User: How does a small antibody domain hold a helical surface where a greasy strip of alanines and leucines runs between glutamates? Burying the strip calls for bulky nonpolar groups, while the glutamates call for positive charge or hydrogen bonds. The target here is a bacterial DUF465 domain-containing protein, and the binder is a nanobody.
Target sequence: MMRPEYDRLLTPGFRASVDQHTDPELLEEELHTLRQSLRSSQSGFDRQVLVTKMQYIHDRLAQLAADAGEEEA
Starting nanobody: QVQLVESGGGLVQAGGSLRLSCAASGYTSGLNFMGWYRQAPGKERELVAGIFAHLGTIYYADSVKGRFTISRDNAKNTVYLQMNSLKPEDTAVYYCAAKDFRRGGYTYWGQGTQVTVSS

The predicted pose of the binder on its target:
């Protein structure tokens, strides 16, 4: 599902870097880092950006899981 | 080889609950995702809920958030899907799946278990 926040709050570079990942463990590690940053953030805008990054990565993880019969040996 | 065996499906009235189980056996050390998919007649199979193995990240489809809960017993290589507040729209064959992303995302599938929710 495309969210309007993705265009507004995420750079094309960030989106491309996530889209290139095929290893969920690396994406999970990035989520962990973002969660730590969220715990220490006090700015409402910075928190909104962090949450949006996390959602984008969650969407990518869901896409990876949903790919049945993937042929990328 | 990995084998997945689902259990816990059945017929239940709307508003009711069911708990599905999926036990993994065989060579399971390479699995980095376990989850539940469902397929209603004439529809595509869809991801319902899943757990990624490394940090335990959990996914839920929007249609089930707040009603379904996935959990894992790491010692038994078993995942559970607690389904509450069931609706007729949840009627489907539910499949357990496990993935090994190191081998190009190869997916192991269970045989499926029928869940039927009546009005």
């Amino acid at each position: 599902m495309m969210r309007p926040e993705y265009d507004r709050l995420l750079t094309p570079g960030f989106r491309a870097s996530v889209d290139q990942h095929t290893d969920p463990e690396l994406l999970e590690e990035e989520l962990h880092t973002l969660r730590q940053s969220l715990r220490s953030s006090q700015s409402g805008f910075d928190r909104q950006v962090l949450v949006t990054k996390m959602q984008y990565i969650h969407d990518r993880l869901a896409q990876l899981a949903a790919d049945a019969g993937e042929e990328e040996a | 080889q990995v084998q997945l065996v689902e259990s816990g499906g059945g017929l239940v009235q709307a508003g009711g609950s069911l708990r599905l189980s999926c036990a993994a056996s065989g060579y399971t050390s390479g699995l980095n995702f376990m989850g539940w998919y469902r397929q209603a007649p004439g529809k595509e199979r869809e991801l319902v809920a899943g757990i990624f193995a490394h940090l335990g990240t959990i996914y839920y489809a929007d249609s089930v958030k707040g009603r379904f809960t996935i959990s894992r017993d790491n010692a038994k290589n078993t995942v559970y899907l607690q389904m509450n507040s069931l609706k007729p729209e949840d009627t489907a064959v539910y499949y357990c799946a496990a993935k090994d992303f190191r081998r190009g995302g190869y997916t192991y599938w269970g045989q499926g278990t029928q869940v039927t929710v009546s009005s």

Model: In the starting model, the nanobody's F33, F52 and F101 cover the greasy part, around the target's P24, L64 and A65. Its CDR2 loop, H54 to T57, runs along the target's E28. Residues are numbered sequentially along each chain. Nothing here is measured in a lab: the structures, and the verdict on each mutant, come from a structure prediction model's scoring of the interface.

User: Take Y59I in CDR2 together with G104Y in CDR3. One removes an aromatic ring, the other adds one. What happens?

Model: This mutant is expected to be a much weaker binder than the parent sequence. In the parent, Y59 rests against the target's A62 and G104 only grazes E72. With both replacements, the model no longer places the nanobody reliably, so there are no new contacts to compare. Losing the aromatic ring at 59 may matter, but the pair can't be separated. The parent stays as it is.

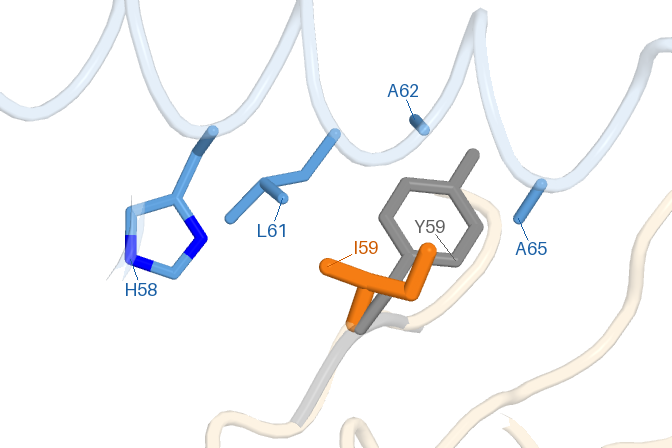
Y59I laid onto the earlier pose, with the old side chain in gray, the new one in orange and the target's H58, L61, A62 and A65 in blue. The close-ups each come from a single predicted structure, whose polar contacts are dashed; the text goes by what most predictions agree on, which may be fewer bonds.

User: What about F52L in CDR2 with K99G in CDR3?

Model: Again, a much weaker binder is expected. F52 sits against the target's P24, E28, L61 and A65, and K99 lies along A65. Neither contact survives in a dependable model. Leucine is still greasy but smaller and not aromatic, so it may fill this site poorly, though the loss of K99 could contribute just as well. Neither replacement is kept.

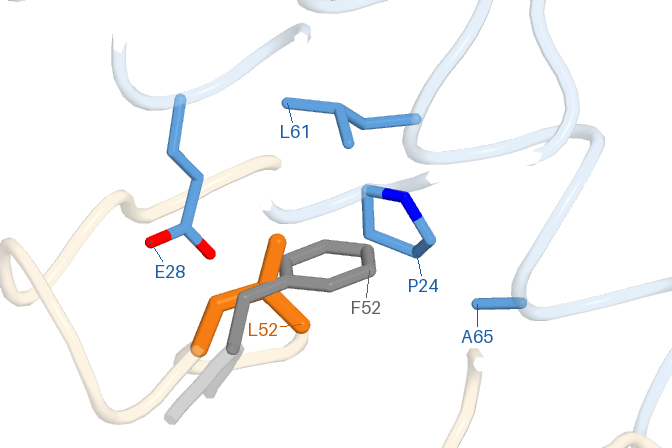
F52L beside the target's P24, E28, L61 and A65.

User: Now two polar replacements: I58Q in CDR2 and Y106K in CDR3.

Model: Together they are expected to give a stronger binder. I58 hardly meets the target's H58, whereas Q58 makes a hydrogen bond to it through its own backbone. Y106 has no lasting contact, while K106 lies against the target's E72 and forms a salt bridge with it. Opposite charges plausibly help here, but the gain belongs to the pair. Both replacements enter the parent sequence.

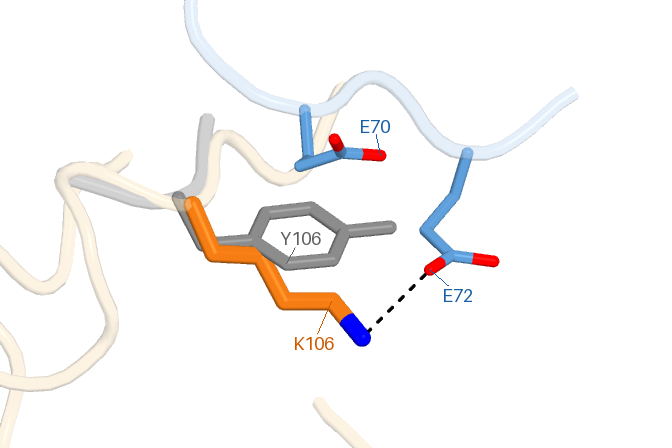
Y106K near the target's E70 and E72.

User: With those in place, how does F52A plus L55H, both in CDR2, do?

Model: The mutant is expected to be a much weaker binder. F52 covers the target's P24, E28 and L61. L55 lies against E28 and E29, and its backbone hydrogen-bonds to E28. The model finds no trustworthy placement once both change. Alanine leaves far less nonpolar surface than phenylalanine, a likely part of the problem, but the share due to L55H is unknown. The parent is unchanged.

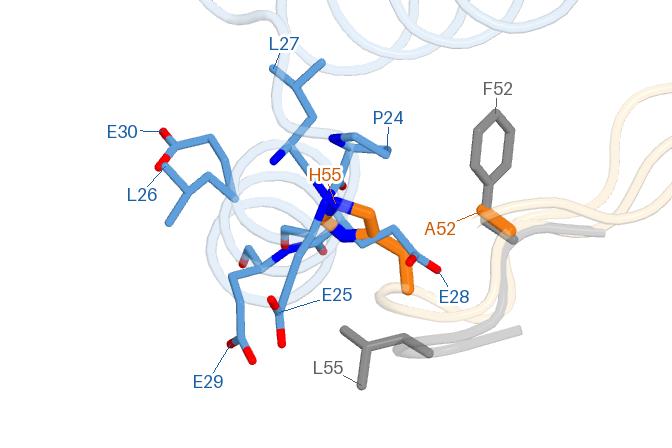
F52A and L55H laid onto the earlier pose, near the target's P24, E25, L26, L27, E28, E29 and E30.

User: And F33I in CDR1 with T57Y in CDR2?

Model: Much weaker binding is expected here too. F33 rests on the target's A65. T57 touches E28 and hydrogen-bonds to it through both side chain and backbone. None of this can be traced in the mutant, whose placement is unreliable. Tyrosine is much larger than threonine and may not fit beside E28, but F33I is an equally open suspect. Both are dropped.

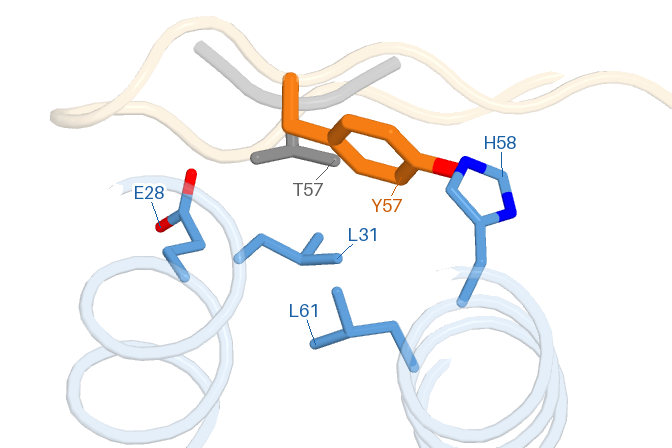
T57Y laid onto the earlier pose, near the target's E28, L31, H58 and L61.

User: Next, F33P in CDR1 with L55E in CDR2.

Model: The predictions put this mutant far below the parent sequence, as a much weaker binder. F33 loses its place on the target's A65, and L55 its contacts with E28 and E29, because no firm placement remains. A glutamate at 55 would bring negative charge to an already negative patch, which probably hurts, though F33P may be harmful as well. The parent stays.

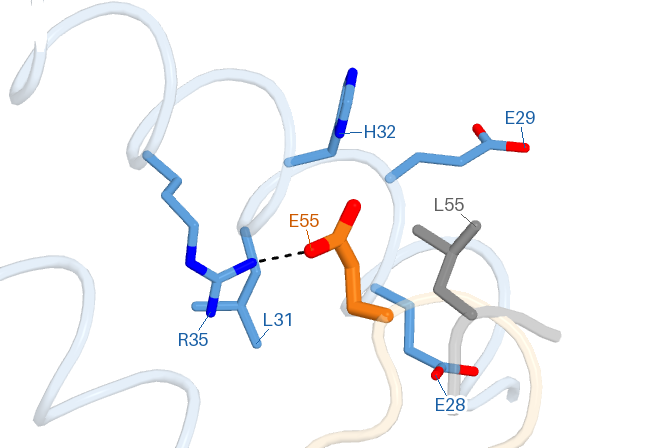
L55E near the target's E28, E29, L31, H32 and R35.

User: What if position 55 takes the opposite charge, with L55R alone?

Model: It is expected to be a much stronger binder, and this time one replacement accounts for the whole change. R55 keeps the backbone hydrogen bond to the target's E28 and the contact with that residue. It adds a salt bridge with E29, and it both touches and hydrogen-bonds to H32. Elsewhere, the nanobody's K99 swaps its contacts with A65 and D67 for a salt bridge with E71. Positive charge among glutamates is the likely reason. L55R joins the parent sequence.

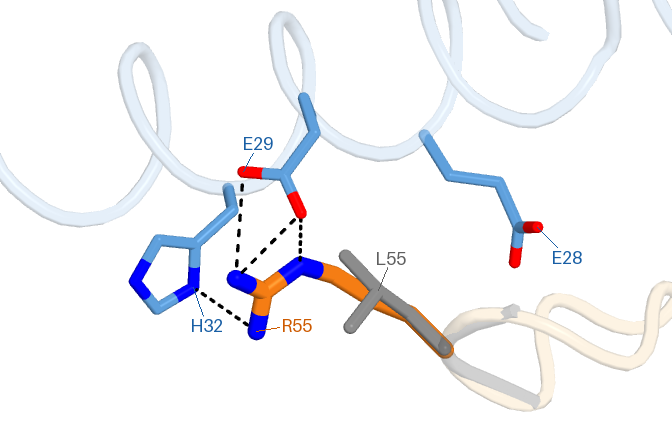
L55R near the target's E28, E29 and H32.

User: Does N32G matter? That CDR1 residue only skims the target's D23 and P24.

Model: The mutant is expected to be a stronger binder. G32 has no lasting contact of its own. The nanobody's H54 gains a hydrogen bond to the target's E25, but R102 loses its salt bridge with that same residue, and F101 no longer touches A68. These mixed changes don't explain the improvement. N32G is carried forward all the same.

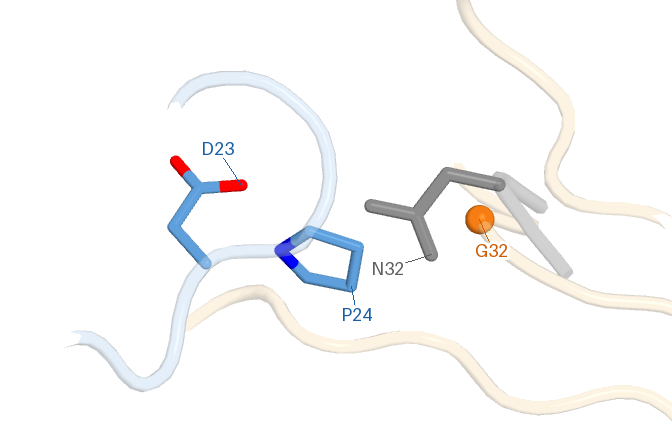
N32G near the target's D23 and P24.

User: Then two small side chains in CDR2: F52S and G56A.

Model: A much weaker binder is expected. F52 covers the target's P24, E28 and L61, while G56 offers a backbone hydrogen bond to E28. The mutant has no dependable placement. Serine is small and polar, so it probably can't replace the phenylalanine's nonpolar surface, but G56A is not cleared by this test. The parent is kept.

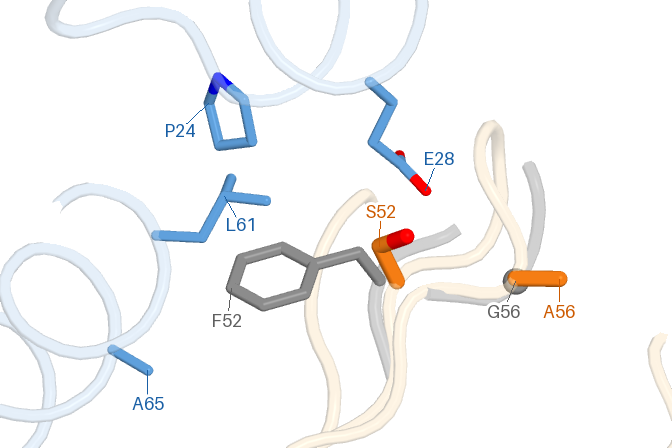
F52S and G56A laid onto the earlier pose, near the target's P24, E28, L61 and A65.

User: How about T107I in CDR3, trading a hydroxyl for a greasier side chain?

Model: On its own, it is expected to make a weaker binder. T107 hydrogen-bonds to the target's A68 backbone and to E71, using both side chain and backbone for E71. I107 only rests on A68. The nanobody's H54 also loses its hydrogen bond to E25. Isoleucine's side chain can't hydrogen-bond, which likely accounts for part of the drop. T107 stays.

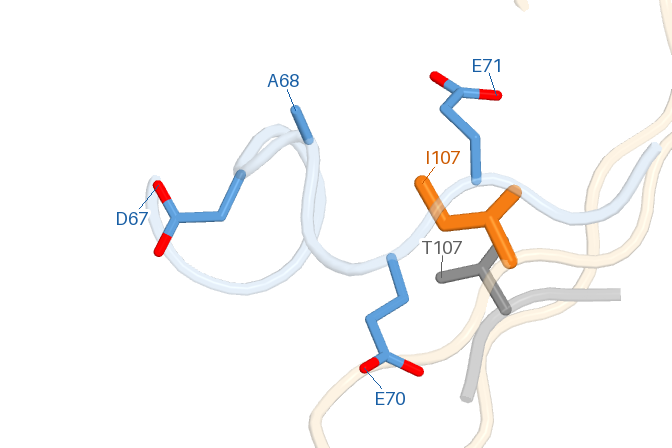
T107I near the target's D67, A68, E70 and E71.

User: And T107I again, now with R55N in CDR2?

Model: This mutant is expected to be a much weaker binder, a larger drop than T107I gives alone. R55 holds the target's E28, E29 and H32, and T107 holds A68 and E71, but the model can't settle the mutant on the target. Asparagine is polar but uncharged, so losing the positive charge probably adds to the harm. Both positions stay as they are.

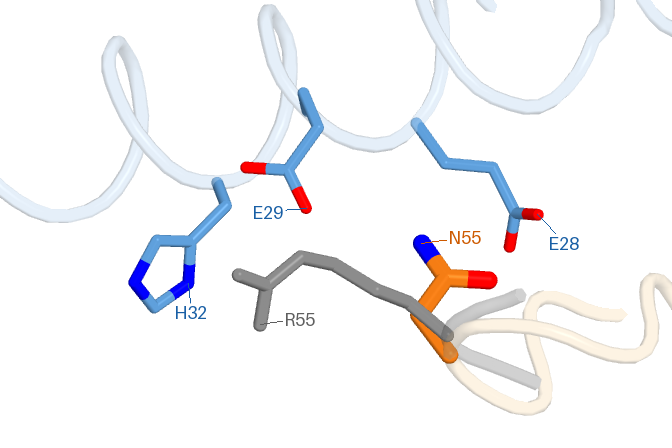
R55N laid onto the earlier pose, near the target's E28, E29 and H32.

User: Consider H54G in CDR2 with F101Y in CDR3.

Model: The mutant is expected to bind about as well as the parent sequence. G54 keeps only the backbone hydrogen bond to the target's E28, giving up H54's side-chain contacts with E25, E28 and E29. Y101 still lies against P24 and L64 and adds a hydrogen bond to L64's backbone. One change may offset the other, but the pair can't show that. With no gain, neither is adopted.

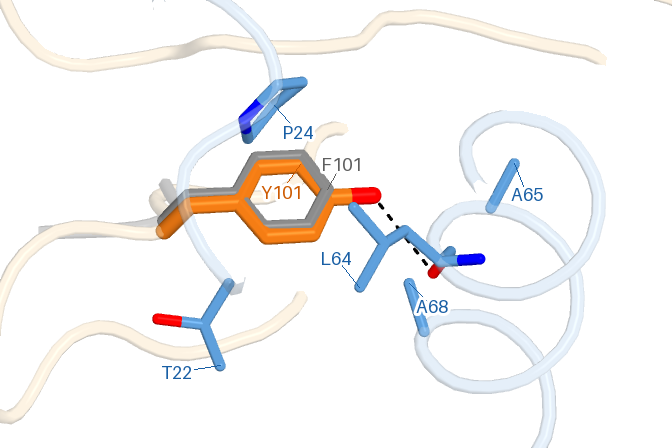
F101Y near the target's T22, P24, L64, A65 and A68.

User: What do two large side chains do, G56R in CDR2 and T107W in CDR3?

Model: They are expected to make a much weaker binder. R56 keeps the backbone hydrogen bond to the target's E28. W107 lies on A65 and A68 but loses every hydrogen bond T107 makes to A68 and E71. The nanobody's R45 also lets go of G69's backbone. More nonpolar contact apparently doesn't repay the lost polar ones, though G56R may share the blame. The parent holds.

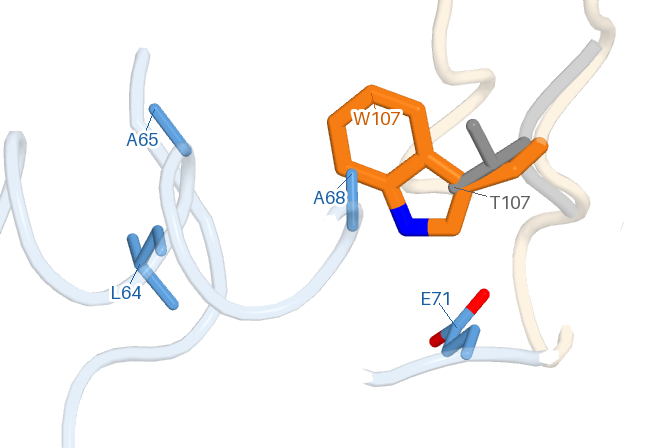
T107W near the target's L64, A65, A68 and E71.

User: F33G in CDR1 with G56Y in CDR2?

Model: Much weaker binding is expected. F33's contact with the target's A65 and G56's backbone hydrogen bond to E28 both vanish, along with any reliable placement. Glycine has no side chain to cover A65, which may be part of the cause, while bulk at 56 may be another. Neither is kept.

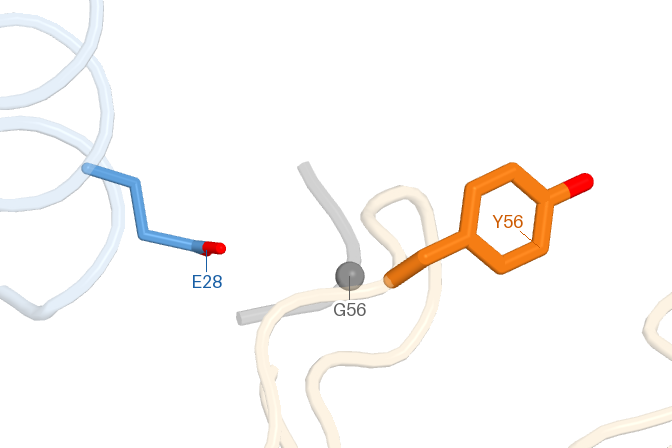
G56Y laid onto the earlier pose, near the target's E28.

User: Now F101Y returns, paired with T107A, both in CDR3.

Model: The pair is expected to be a weaker binder. Y101 again keeps the target's P24 and L64 and hydrogen-bonds to L64's backbone. A107 has no lasting contact, so the hydrogen bonds to A68 and E71 are gone. The nanobody's K99 loses its salt bridge with E71, though R102 gains one with E25. Alanine's inability to replace threonine's polar contacts is a plausible cause. The parent stands.

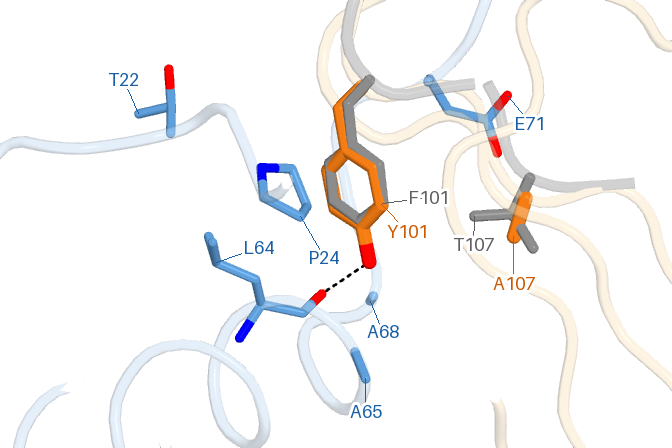
F101Y and T107A near the target's T22, P24, L64, A65, A68 and E71.

User: Is K106 still needed? Try K106Y, back to the original CDR3 residue.

Model: The reversion alone is expected to be a much weaker binder. The local contacts suggest otherwise: K106 only skims the target's E71, while Y106 lies against E70, E71 and E72 and hydrogen-bonds to E72's backbone. But the whole pose shifts, and the nanobody's Y37 and R45 lose G69. Losing a positive charge beside three glutamates may matter, yet the contacts don't settle it. K106 remains.

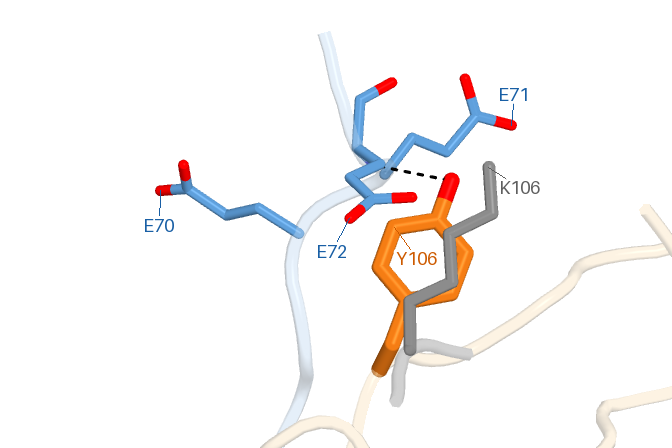
K106Y near the target's E70, E71 and E72.

User: Would another positive side chain serve at 55, as in R55K?

Model: No: it is expected to be a much weaker binder. K55 keeps the backbone hydrogen bond to the target's E28 and the salt bridge with E29, but loses H32 entirely. The nanobody's Y37 and R45 also lose G69, and K99 loses its salt bridge with E71. Charge alone seems insufficient, and arginine's larger polar end probably matters. R55 stays.

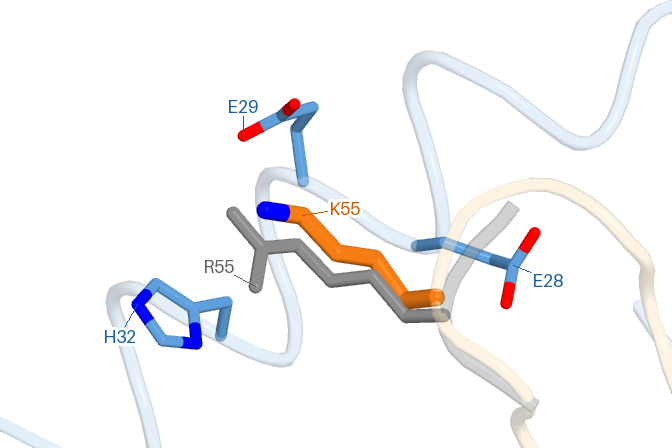
R55K near the target's E28, E29 and H32.

User: And F101G, which strips the side chain from that CDR3 position?

Model: It is expected to be a much weaker binder. F101 lies against the target's P24 and L64, and G101 touches nothing steadily. The nanobody's K99 also loses A68, and T107 its backbone hydrogen bond to E71. Removing a large nonpolar side chain is the likely cause. F101 is retained.

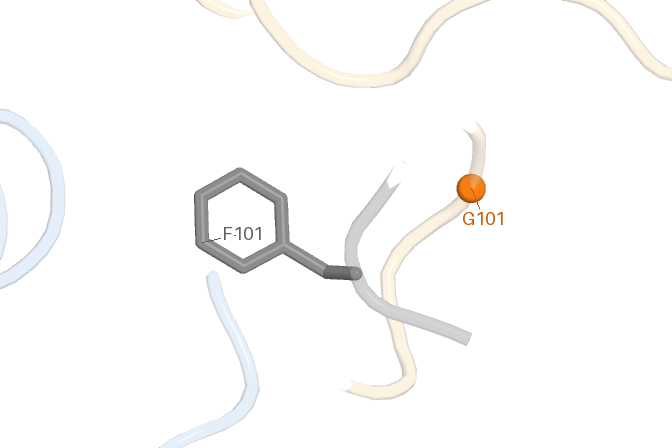
F101G, with the old binder laid onto the new pose; no target residue is close enough to be drawn.

User: So which sequence comes out best overall?

Model: The parent sequence that now carries I58Q, Y106K, L55R and N32G. It is expected to be a much stronger binder than the starting nanobody.
Best design: QVQLVESGGGLVQAGGSLRLSCAASGYTSGLGFMGWYRQAPGKERELVAGIFAHRGTQYYADSVKGRFTISRDNAKNTVYLQMNSLKPEDTAVYYCAAKDFRRGGKTYWGQGTQVTVSS

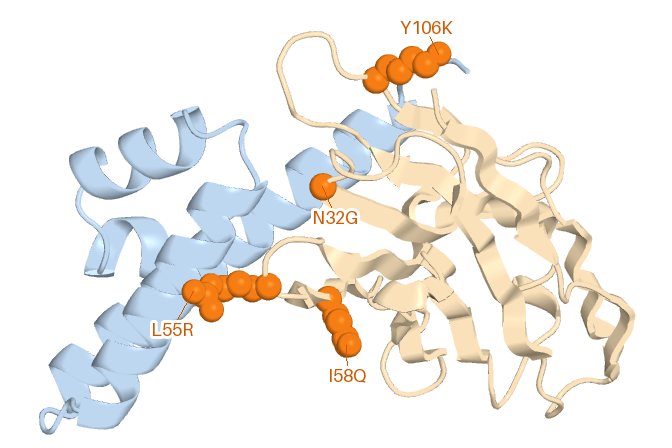
The whole complex, with the target in pale blue, the binder in pale orange and the changed side chains as orange spheres.

User: What does this target want from a binder?

Model: The predictions favor large aromatic side chains over the greasy strip. At 101, phenylalanine is clearly preferred to glycine, and tyrosine looks tolerable, though it is only tested in pairs. F33 and F52 also look important: every mutant that changes them fares much worse, but always with a second replacement.

Around the target's E28, E29 and H32, the predictions favor arginine at 55. Leucine is much weaker and so is lysine, while histidine, glutamate and asparagine fail only in combinations. Near the acidic end, they favor lysine at 106 over tyrosine, and threonine at 107, where isoleucine alone costs binding.

It seems wise to avoid negative charge at 55, shrinking the aromatics, and trading T107's hydrogen bonds for greasy bulk. Leaving G56 alone is the cautious choice, since no pair that changes it does well. N32G is favored without a clear reason, and K106Y is a warning that more contacts need not mean stronger predicted binding.